# Nanobody substitutions against a Zavarzinia phage tail assembly protein

The surface that this nanobody covered on the Zavarzinia phage tail assembly protein had three parts: a helical face, a patch of strands, and a loop whose backbone was available for hydrogen bonding. All structures and outcomes described here came from computation, and none was measured.

Target sequence: MEISFSEKPRFKAPVKVMRPNDSGGFTTEKFTAHFYVIDHEEQKALRDGAVDPDKEVLRAALCGWDGITEAETKQELGYTDARRDALLNVPYIAIGLAQAYFPSLSNGTTRRKN

Starting nanobody: QVQLVETGGGLVQAGGSLRLSCVASGGTDSIFDMGWFRQAPGKERDFVAGIDIGDGETYYQDSVKGRFTISRDNAKNTVYLQMNSLKPEDTAVYYCKASLFYVDEGIGVYHVWGRGTLVTVSS

A model of the two together, with the target as the first chain:
């Protein structure tokens, strides 16, 4: 008998994006990210030899979103792997994603506040 | 503010080739897709080819597949359209388009268009 697992657990997390503005402050916006739970061993494997270990973990974890829209149509921007990679290449979005994902895994597993 | 400038248009005989260039400037960090559209006289602007900046995946209108190739030079923020085996039906103004993320009163995507470059294919 063969037992297989088809999919990692998922969770949703609020992401705060803080884009520097021309006034010396930040424009702050939010969306909801969908993440896979990546266990400690897999995180270690993804980080091994990576140029940007946090980005590789985020790249593996991010699997969707709510609240990112097309400006002209106001419709939700659909998920693709290319769009995931593009989001991660925008520094202030990537920082927001990192701040949503990593504390949820560390602090959420030991002390969780809803 | 992102600006797009197309070059490389001109007059060419049927069966000939042309290479269009689109240079992006002015805060290009959040561009995630670039592509080409064309508008023939009296017609609507039609999609021609596109490229995803993240993974480099390319996609084409059926009528240009095998004849046109889109490519990118990351070092120059430049996208090219190599047009081979040109036909009179390819005569149009060719526009470059970029898609970008924005963070201001929401998070979203917006599009920027170039001014266009004319391609004329004679019989």
């Amino acid at each position: 008998m063969e037992i297989s697992f088809s999919e990692k657990p998922r969770f949703k997390a609020p992401v705060k994006v803080m884009r520097p503005n021309d006034s010396g402050g930040f424009t702050t916006e939010k969306f909801t990210a969908h993440f896979y739970v990546i266990d400690h061993e897999e995180q270690k494997a993804l980080r091994d030899g990576a140029v940007d270990p946090d980005k590789e973990v985020l790249r593996a974890a991010l699997c969707g979103w709510d609240g990112i829209t097309e400006a002209e149509t106001k419709q939700e921007l659909g998920y693709t792997d290319a769009r995931r990679d593009a989001l991660l290449n925008v520094p202030y979005i990537a920082i927001g994603l990192a701040q949503a994902y990593f504390p949820s895994l560390s602090n959420g597993t030991t002390r969780r506040k809803n | 503010q992102v600006q797009l400038v197309e070059t490389g248009g001109g007059l060419v005989q049927a069966g000939g080739s042309l290479r269009l260039s689109c240079v992006a400037s002015g805060g290009t960090d959040s561009i995630f897709d670039m592509g080409w559209f064309r508008q023939a006289p009296g017609k609507e602007r039609d999609f021609v080819a596109g490229i995803d900046i993240g993974d480099g995946e390319t996609y084409y209108q059926d009528s240009v597949k095998g004849r046109f190739t889109i490519s990118r030079d990351n070092a120059k923020n430049t996208v090219y359209l190599q047009m081979n085996s040109l036909k009179p039906e390819d005569t149009a103004v060719y526009y470059c388009k970029a898609s970008l993320f924005y963070v201001d009163e929401g998070i979203g995507v917006y599009h920027v268009w170039g001014r266009g470059t004319l391609v004329t294919v004679s019989s």

Residues are numbered sequentially along each chain, without an antibody scheme. At the start, the binder's Ser30, Phe32, Asp52 and Phe101 rested against target Ala82, Ala86, Leu87 and Val90. In CDR3, binder residues 103, 105 and 106 made backbone hydrogen bonds to target Arg19 or Glu29, while binder Ile107 and Val109 paired with the target's loop backbone at Thr69 and Ala71.

Step 1. With D29L/G54A/D55S/I107L, the complex was predicted to hold about as well as before. Binder Ala54 gained contact with target Asn89. Binder Leu107 kept its backbone bond and its packing against target Phe31 and Ile68, but lost Val17 and Glu29. The other two positions had little contact either way. Gain and loss may have cancelled, and the starting nanobody remained the working design.

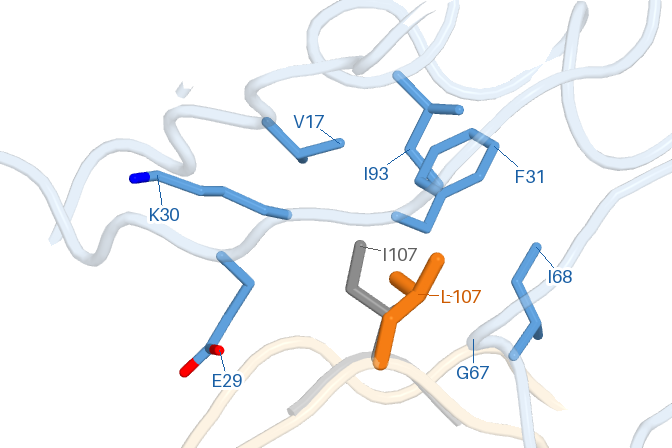
I107L near target Val17, Phe31 and Ile68, with the old side chain gray, the new one orange and target residues blue. In every panel, a dashed line is a polar contact in that particular model; only those that persist from model to model count as bonds in the text.

Step 2. The substitution set I107P/Y110R underperformed the working design in prediction and was dropped. Binder Tyr110 had only grazed target Ala71, whereas Ile107 had bonded to the backbone of target Thr69. No reliable pose emerged, but proline lacks an amide hydrogen and may have disrupted that pairing.

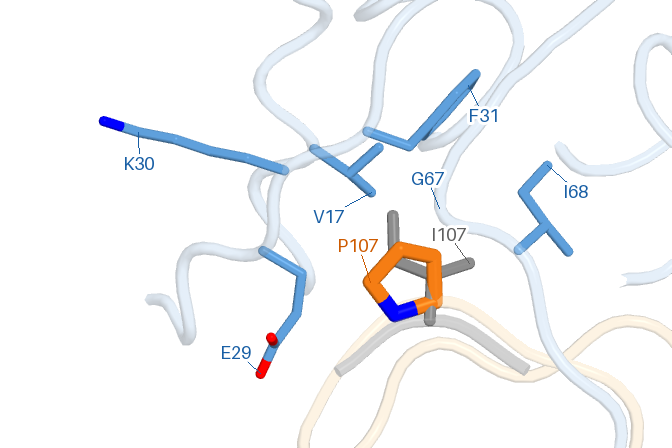
I107P beside target Val17, Phe31 and Ile68.

Step 3. The F101N mutant was expected to bind less avidly than the working design and was set aside. Binder Phe101 had lain against target Ala86 and Leu87. The variant could not be placed confidently, but a polar amide probably suited this hydrophobic patch poorly.

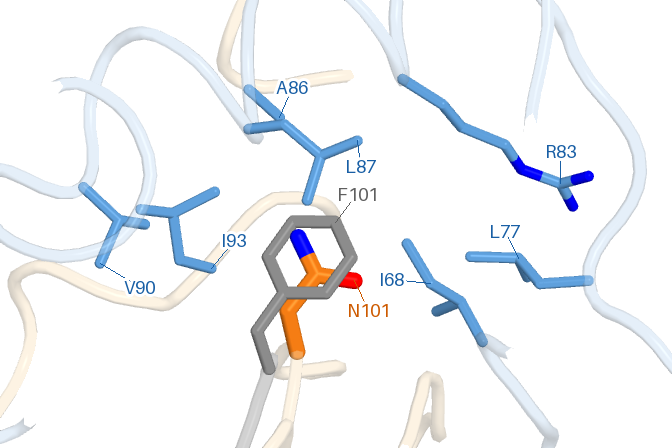
F101N laid onto the earlier design's pose, near target Ala86, Leu87 and Ile93.

Step 4. Introducing F32Y/V103L/E105D gave looser predicted binding, and the set was discarded. Binder Phe32 had touched target Ala86, Val103 had sat among target Val17, Arg19, Glu29 and Tyr92, and the Glu105 backbone had bonded to target Glu29. Extra bulk at 32 or 103 may have crowded the fit, though no dependable structure showed this.

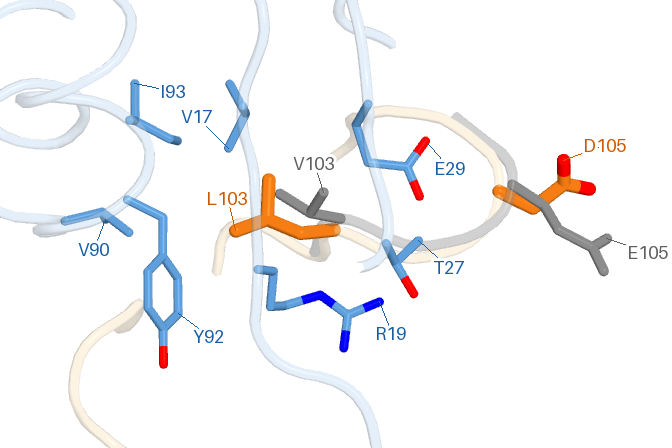
V103L/E105D near target Arg19, Glu29 and Tyr92.

Step 5. F101I/I107M/Y110I, when placed in the working design, shifted predicted binding unfavorably and was not kept. It reshaped the binder side chains facing target Leu87 (position 101) and Phe31 (position 107). The pose was uncertain, but the loss suggested that hydrophobic character alone was not enough.

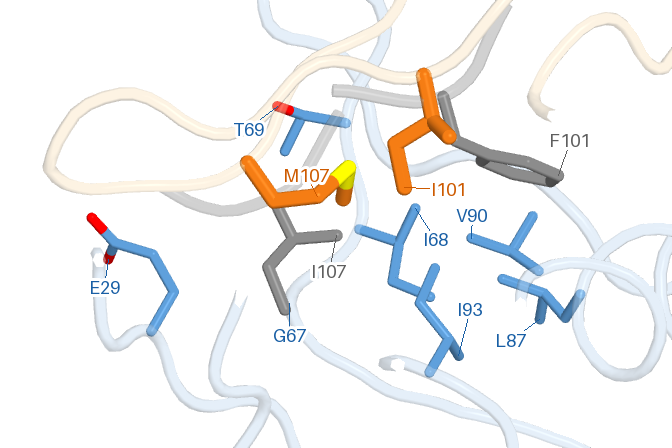
F101I/I107M overlaid on the earlier design's pose, with target Ile68, Thr69 and Leu87.

Step 6. Owing to D52I/Y102G, the modelled complex weakened, so the working design stood. Binder Asp52 had contacted target Ala82, and binder Tyr102 had covered target Ala71. Glycine removed that ring and may have loosened CDR3, but the pose was unresolved and neither substitution was tested alone.

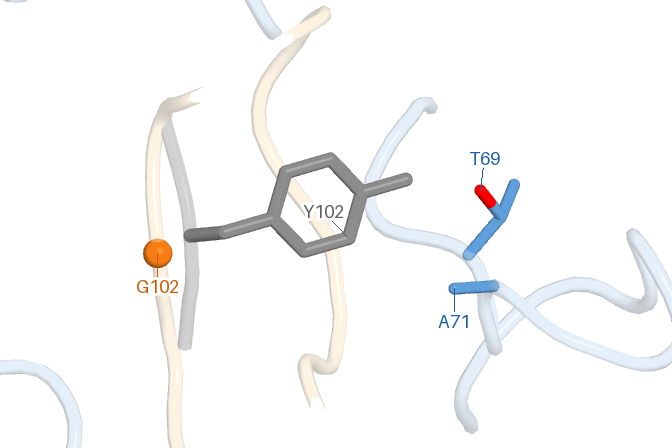
Y102G beside target Thr69 and Ala71.

Step 7. The single substitution I107G fell short of the working design in prediction and was rejected. Binder Ile107 had nestled among target Val17, Glu29, Phe31 and Ile68. The variant had no trustworthy pose, but since glycine can still form backbone bonds, lost packing or added flexibility was the likely cost.

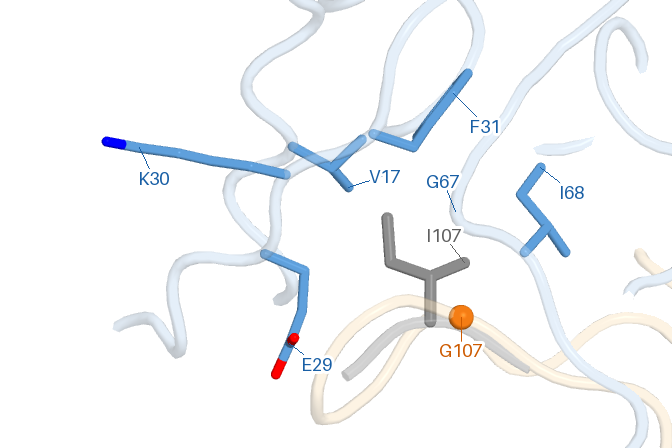
I107G among target Val17, Glu29, Phe31 and Ile68.

Step 8. The D33Y mutant was expected to bind more avidly and became the working design. Neither aspartate nor tyrosine at binder position 33 touched the target consistently, so the contacts did not explain the gain.

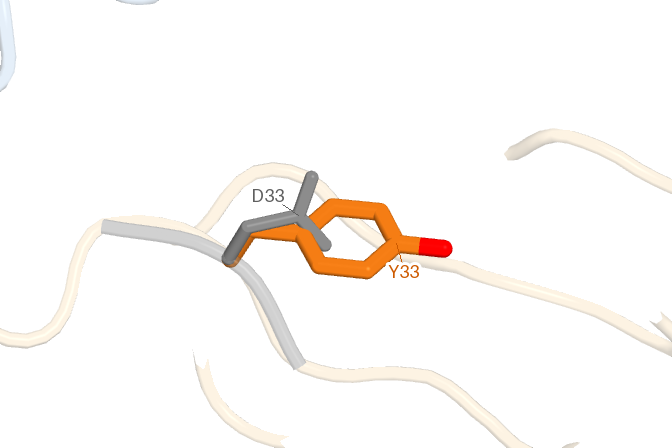
D33Y, with no target residue close enough to be drawn.

Step 9. Introducing D104A loosened predicted binding, so the aspartate stayed. Binder Asp104 had only brushed target Arg19, Thr27 and Glu29, and the variant's placement was uncertain. Attraction to the arginine may have mattered more than such light contact implied.

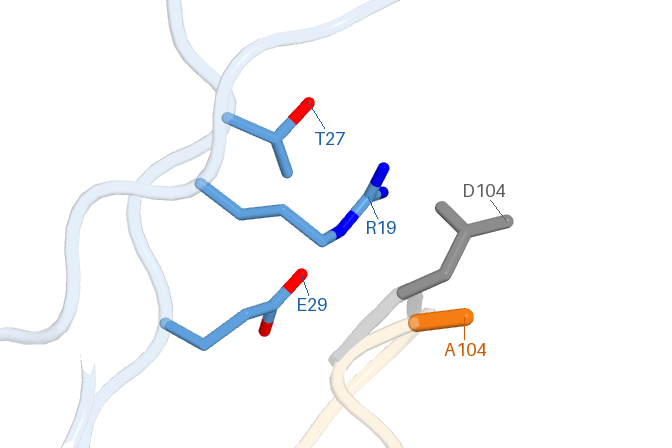
D104A near target Arg19, Thr27 and Glu29.

Step 10. D52E/D55N, when placed in the working design, shifted predicted binding favorably and was carried forward. Binder Glu52 leaned on target Ala82 as aspartate had. Binder Asp55 had sat near the similarly charged target Asp85, which neutral Asn55 touched lightly. Reduced repulsion was plausible, although the two substitutions were not separated.

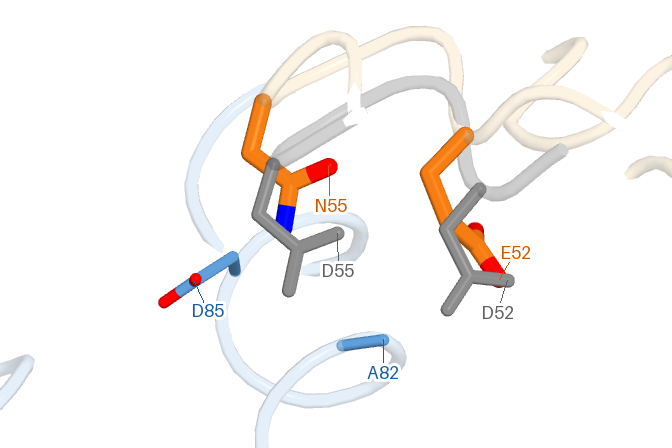
D52E/D55N beside target Ala82 and Asp85.

Step 11. Owing to F32I/E105Y/I107Q/G108T, the modelled complex weakened greatly, and the set was dropped. The replaced residues had met target Ala86, Glu29 and the loop around Ile68. Polar glutamine facing target Phe31 and Ile68 was one possible cause, but no reliable pose was available to check.

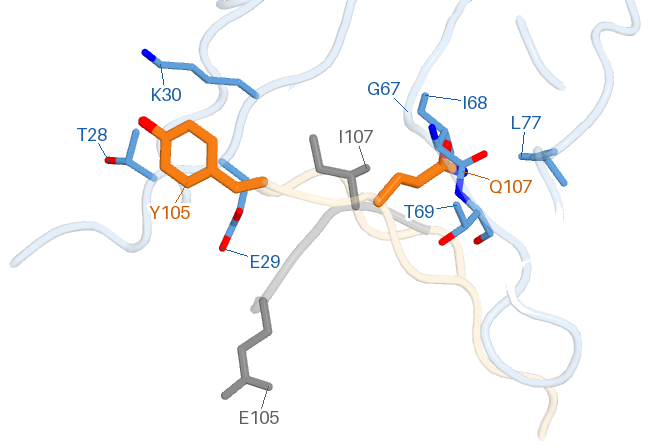
E105Y/I107Q laid onto the earlier design's pose, near target Glu29, Ile68 and Thr69.

Step 12. The set E52I/E105R/G106K/I107Y stood far below the working design in prediction and was discarded. It altered a contact with target Ala82 and consecutive CDR3 residues whose backbones had bonded to target Glu29 and Thr69. The pose was unresolved, but the larger side chains may not have fitted this stretch.

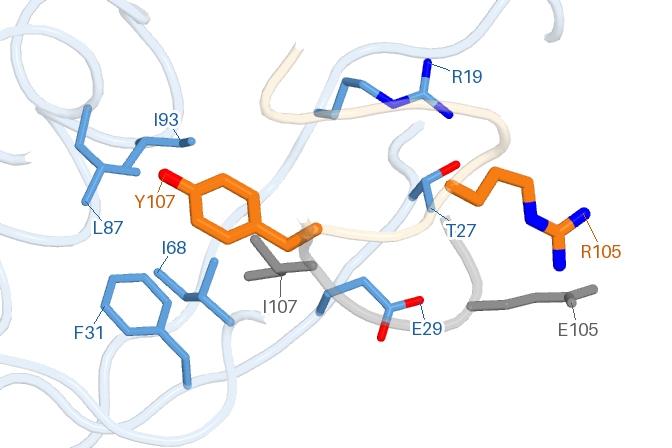
E105R/I107Y overlaid on the earlier design's pose, with target Glu29, Phe31 and Ile68.

Step 13. The D29T/G54W/G108Y/Y110L mutant was expected to bind more avidly and became the working design. Where glycines had scarcely reached the target, binder Trp54 now lay against target Ala86 and Asn89, and binder Tyr108 against target Thr69 and Ala71. Binder Thr29 and Leu110 made only glancing contact, while Ser30 settled onto target Val90. The added aromatic surface probably helped, though neither ring was tested alone.

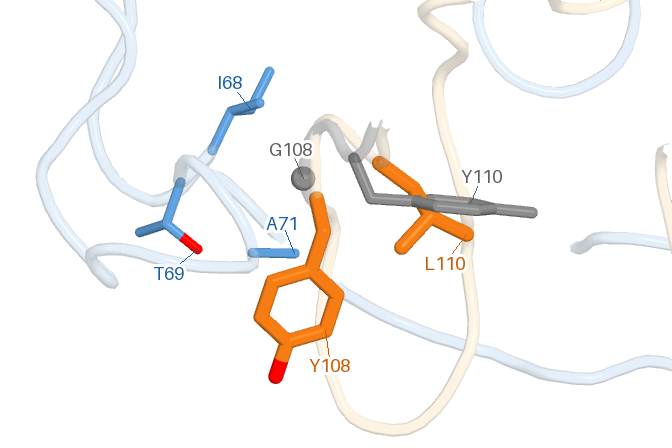
G108Y/Y110L beside target Ile68, Thr69 and Ala71.

Step 14. Introducing G106E gave much looser predicted binding, so glycine stayed. Binder Glu106 formed a salt bridge with target Lys74, and binder Asp104 no longer sat near the like charge of target Glu29. However, the backbone bonds from binder 105 and 106 to Glu29 disappeared, as did the contact of binder Val103 with target Tyr92. Those losses apparently outweighed the better charge pairing.

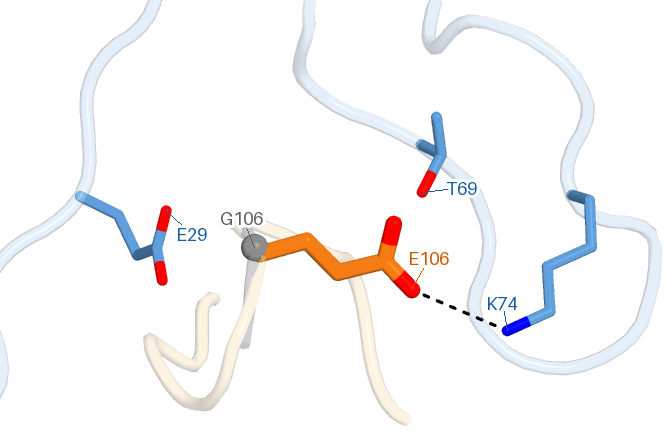
G106E with target Glu29, Thr69 and Lys74.

Step 15. G106R, when placed in the working design, shifted predicted binding very unfavorably and was also rejected. Binder Arg106 packed against and hydrogen-bonded to target Thr69, yet the same interactions with target Glu29 and Tyr92 vanished. Similar damage from opposite charges suggested that this turn needed glycine's small size or backbone freedom.

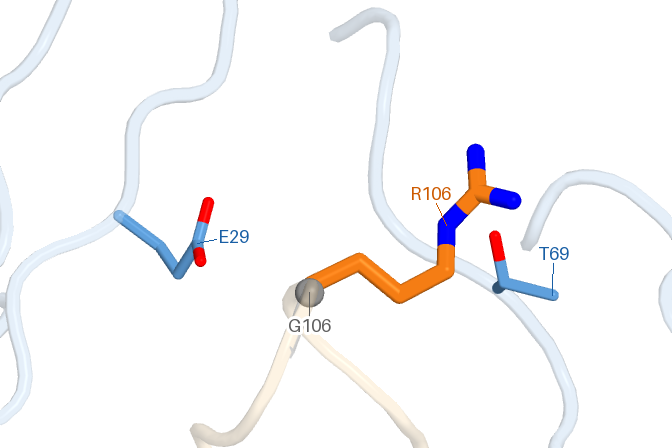
G106R with target Glu29 and Thr69.

Step 16. Owing to F101L/E105K/H111D, the modelled complex strengthened greatly, and this became the working design. Binder Leu101 kept target Ala86 and Leu87 but gave up the phenylalanine's contacts with Ile68, Leu77 and Ile93. Binder Lys105 preserved the backbone bond to target Glu29, while binder Asp111 lost the histidine's bond to target Glu70 and only skimmed Glu72 and Arg83. Elsewhere, binder Phe32 gained target Ala82 and Arg83, and binder Tyr33 gained Ala82, as binder Ser30 and Val103 shed some packing. Closer seating on the helix, or a positive charge near target Glu29, may have helped, but no single substitution could be credited.

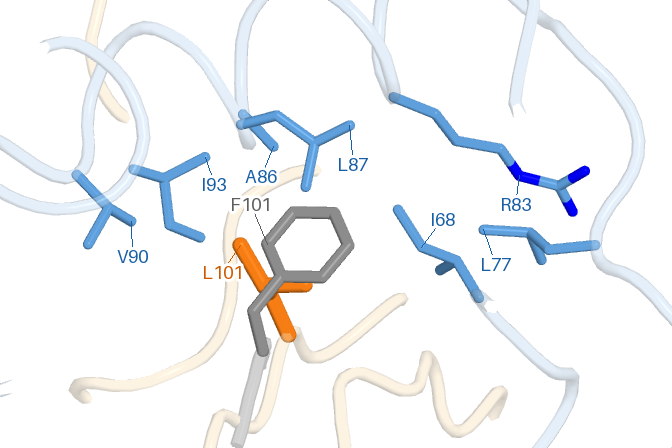
F101L among target Ile68, Leu77, Ala86, Leu87 and Ile93.

Step 17. The set W54D/I107L underperformed the working design by a wide predicted margin and was dropped. Binder Trp54 had covered target Ala86 and Asn89, and binder Ile107 had met target Phe31 and Ile68. No dependable pose emerged. Because Leu107 was tolerated in step 1, albeit in another background, suspicion fell more on exchanging the large ring for an acid.

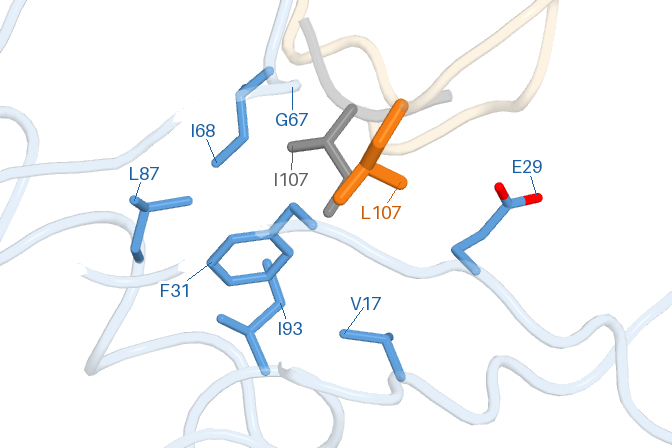
I107L near target Val17, Phe31 and Ile68.

Step 18. The E57H/G106N/V109T/D111L mutant was expected to bind far less avidly than the working design and was not kept. Binder Glu57 had formed a salt bridge with target Arg59, and binder Val109 had paired with the target loop while touching its Leu77. The variant could not be placed reliably. Judging from steps 14 and 15, losing binder Gly106 might have been enough.

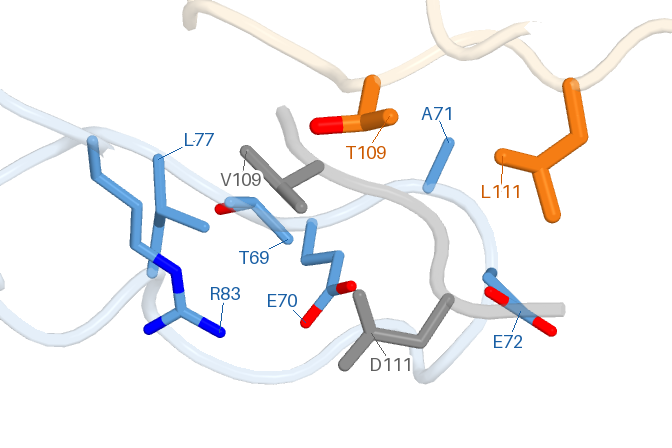
V109T/D111L near target Thr69, Ala71, Leu77 and Arg83.

Step 19. Introducing Y59F/L110N loosened predicted binding, leaving the working design unchanged. Binder Phe59 lost the tyrosine's faint contacts with target Asp81, Ala82 and Asp85. Binder Asn110 kept target Ala71 but lost Glu72, and binder Trp54 came off target Ala86. These small losses may have added up.

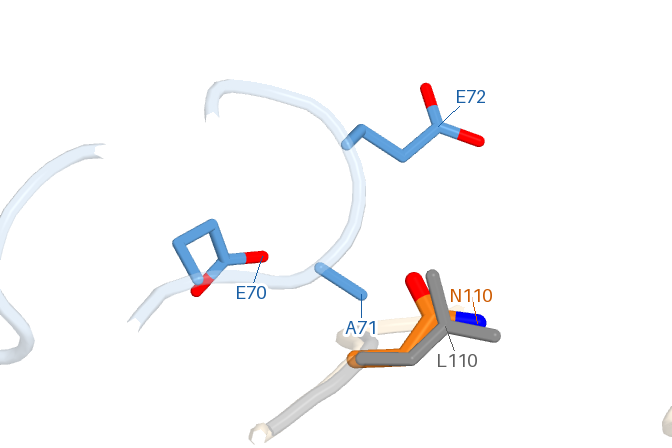
L110N beside target Glu70, Ala71 and Glu72.

The best design was that of step 16, which also carried the substitutions from steps 8, 10 and 13. It was predicted to bind far better than the starting nanobody, with a confidently modelled interface.

Final nanobody: QVQLVETGGGLVQAGGSLRLSCVASGGTTSIFYMGWFRQAPGKERDFVAGIEIWNGETYYQDSVKGRFTISRDNAKNTVYLQMNSLKPEDTAVYYCKASLLYVDKGIYVLDVWGRGTLVTVSS

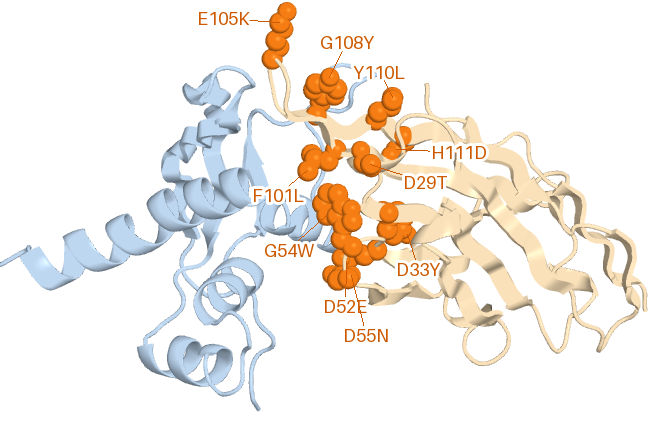
The whole final complex, with the target pale blue, the binder pale orange and side chains that differ from the start as orange spheres.

The predictions favored a CDR3 whose backbone bonded to target Arg19, Glu29, Thr69 and Ala71. Single substitutions gave the clearest support to binder Gly106, a hydrophobic side chain at 107 (isoleucine, against target Phe31 and Ile68), and Asp104, which ended in a salt bridge with target Arg19. Binder position 101 suited leucine or phenylalanine against target Ala86 and Leu87, and binder valines at 103 and 109 met target Tyr92 and Leu77. Binder Tyr33 was favored on its own. Trp54, Tyr108, Leu110, Glu52, neutral Asn55, Lys105 and Asp111 were favored only within sets.

The predictions argued against a side chain at binder position 106, even one that made new contacts, and against asparagine at 101, alanine at 104 or glycine at 107. With less certainty, they also disfavored proline, polar or bulky residues at 107 and an acid at 54.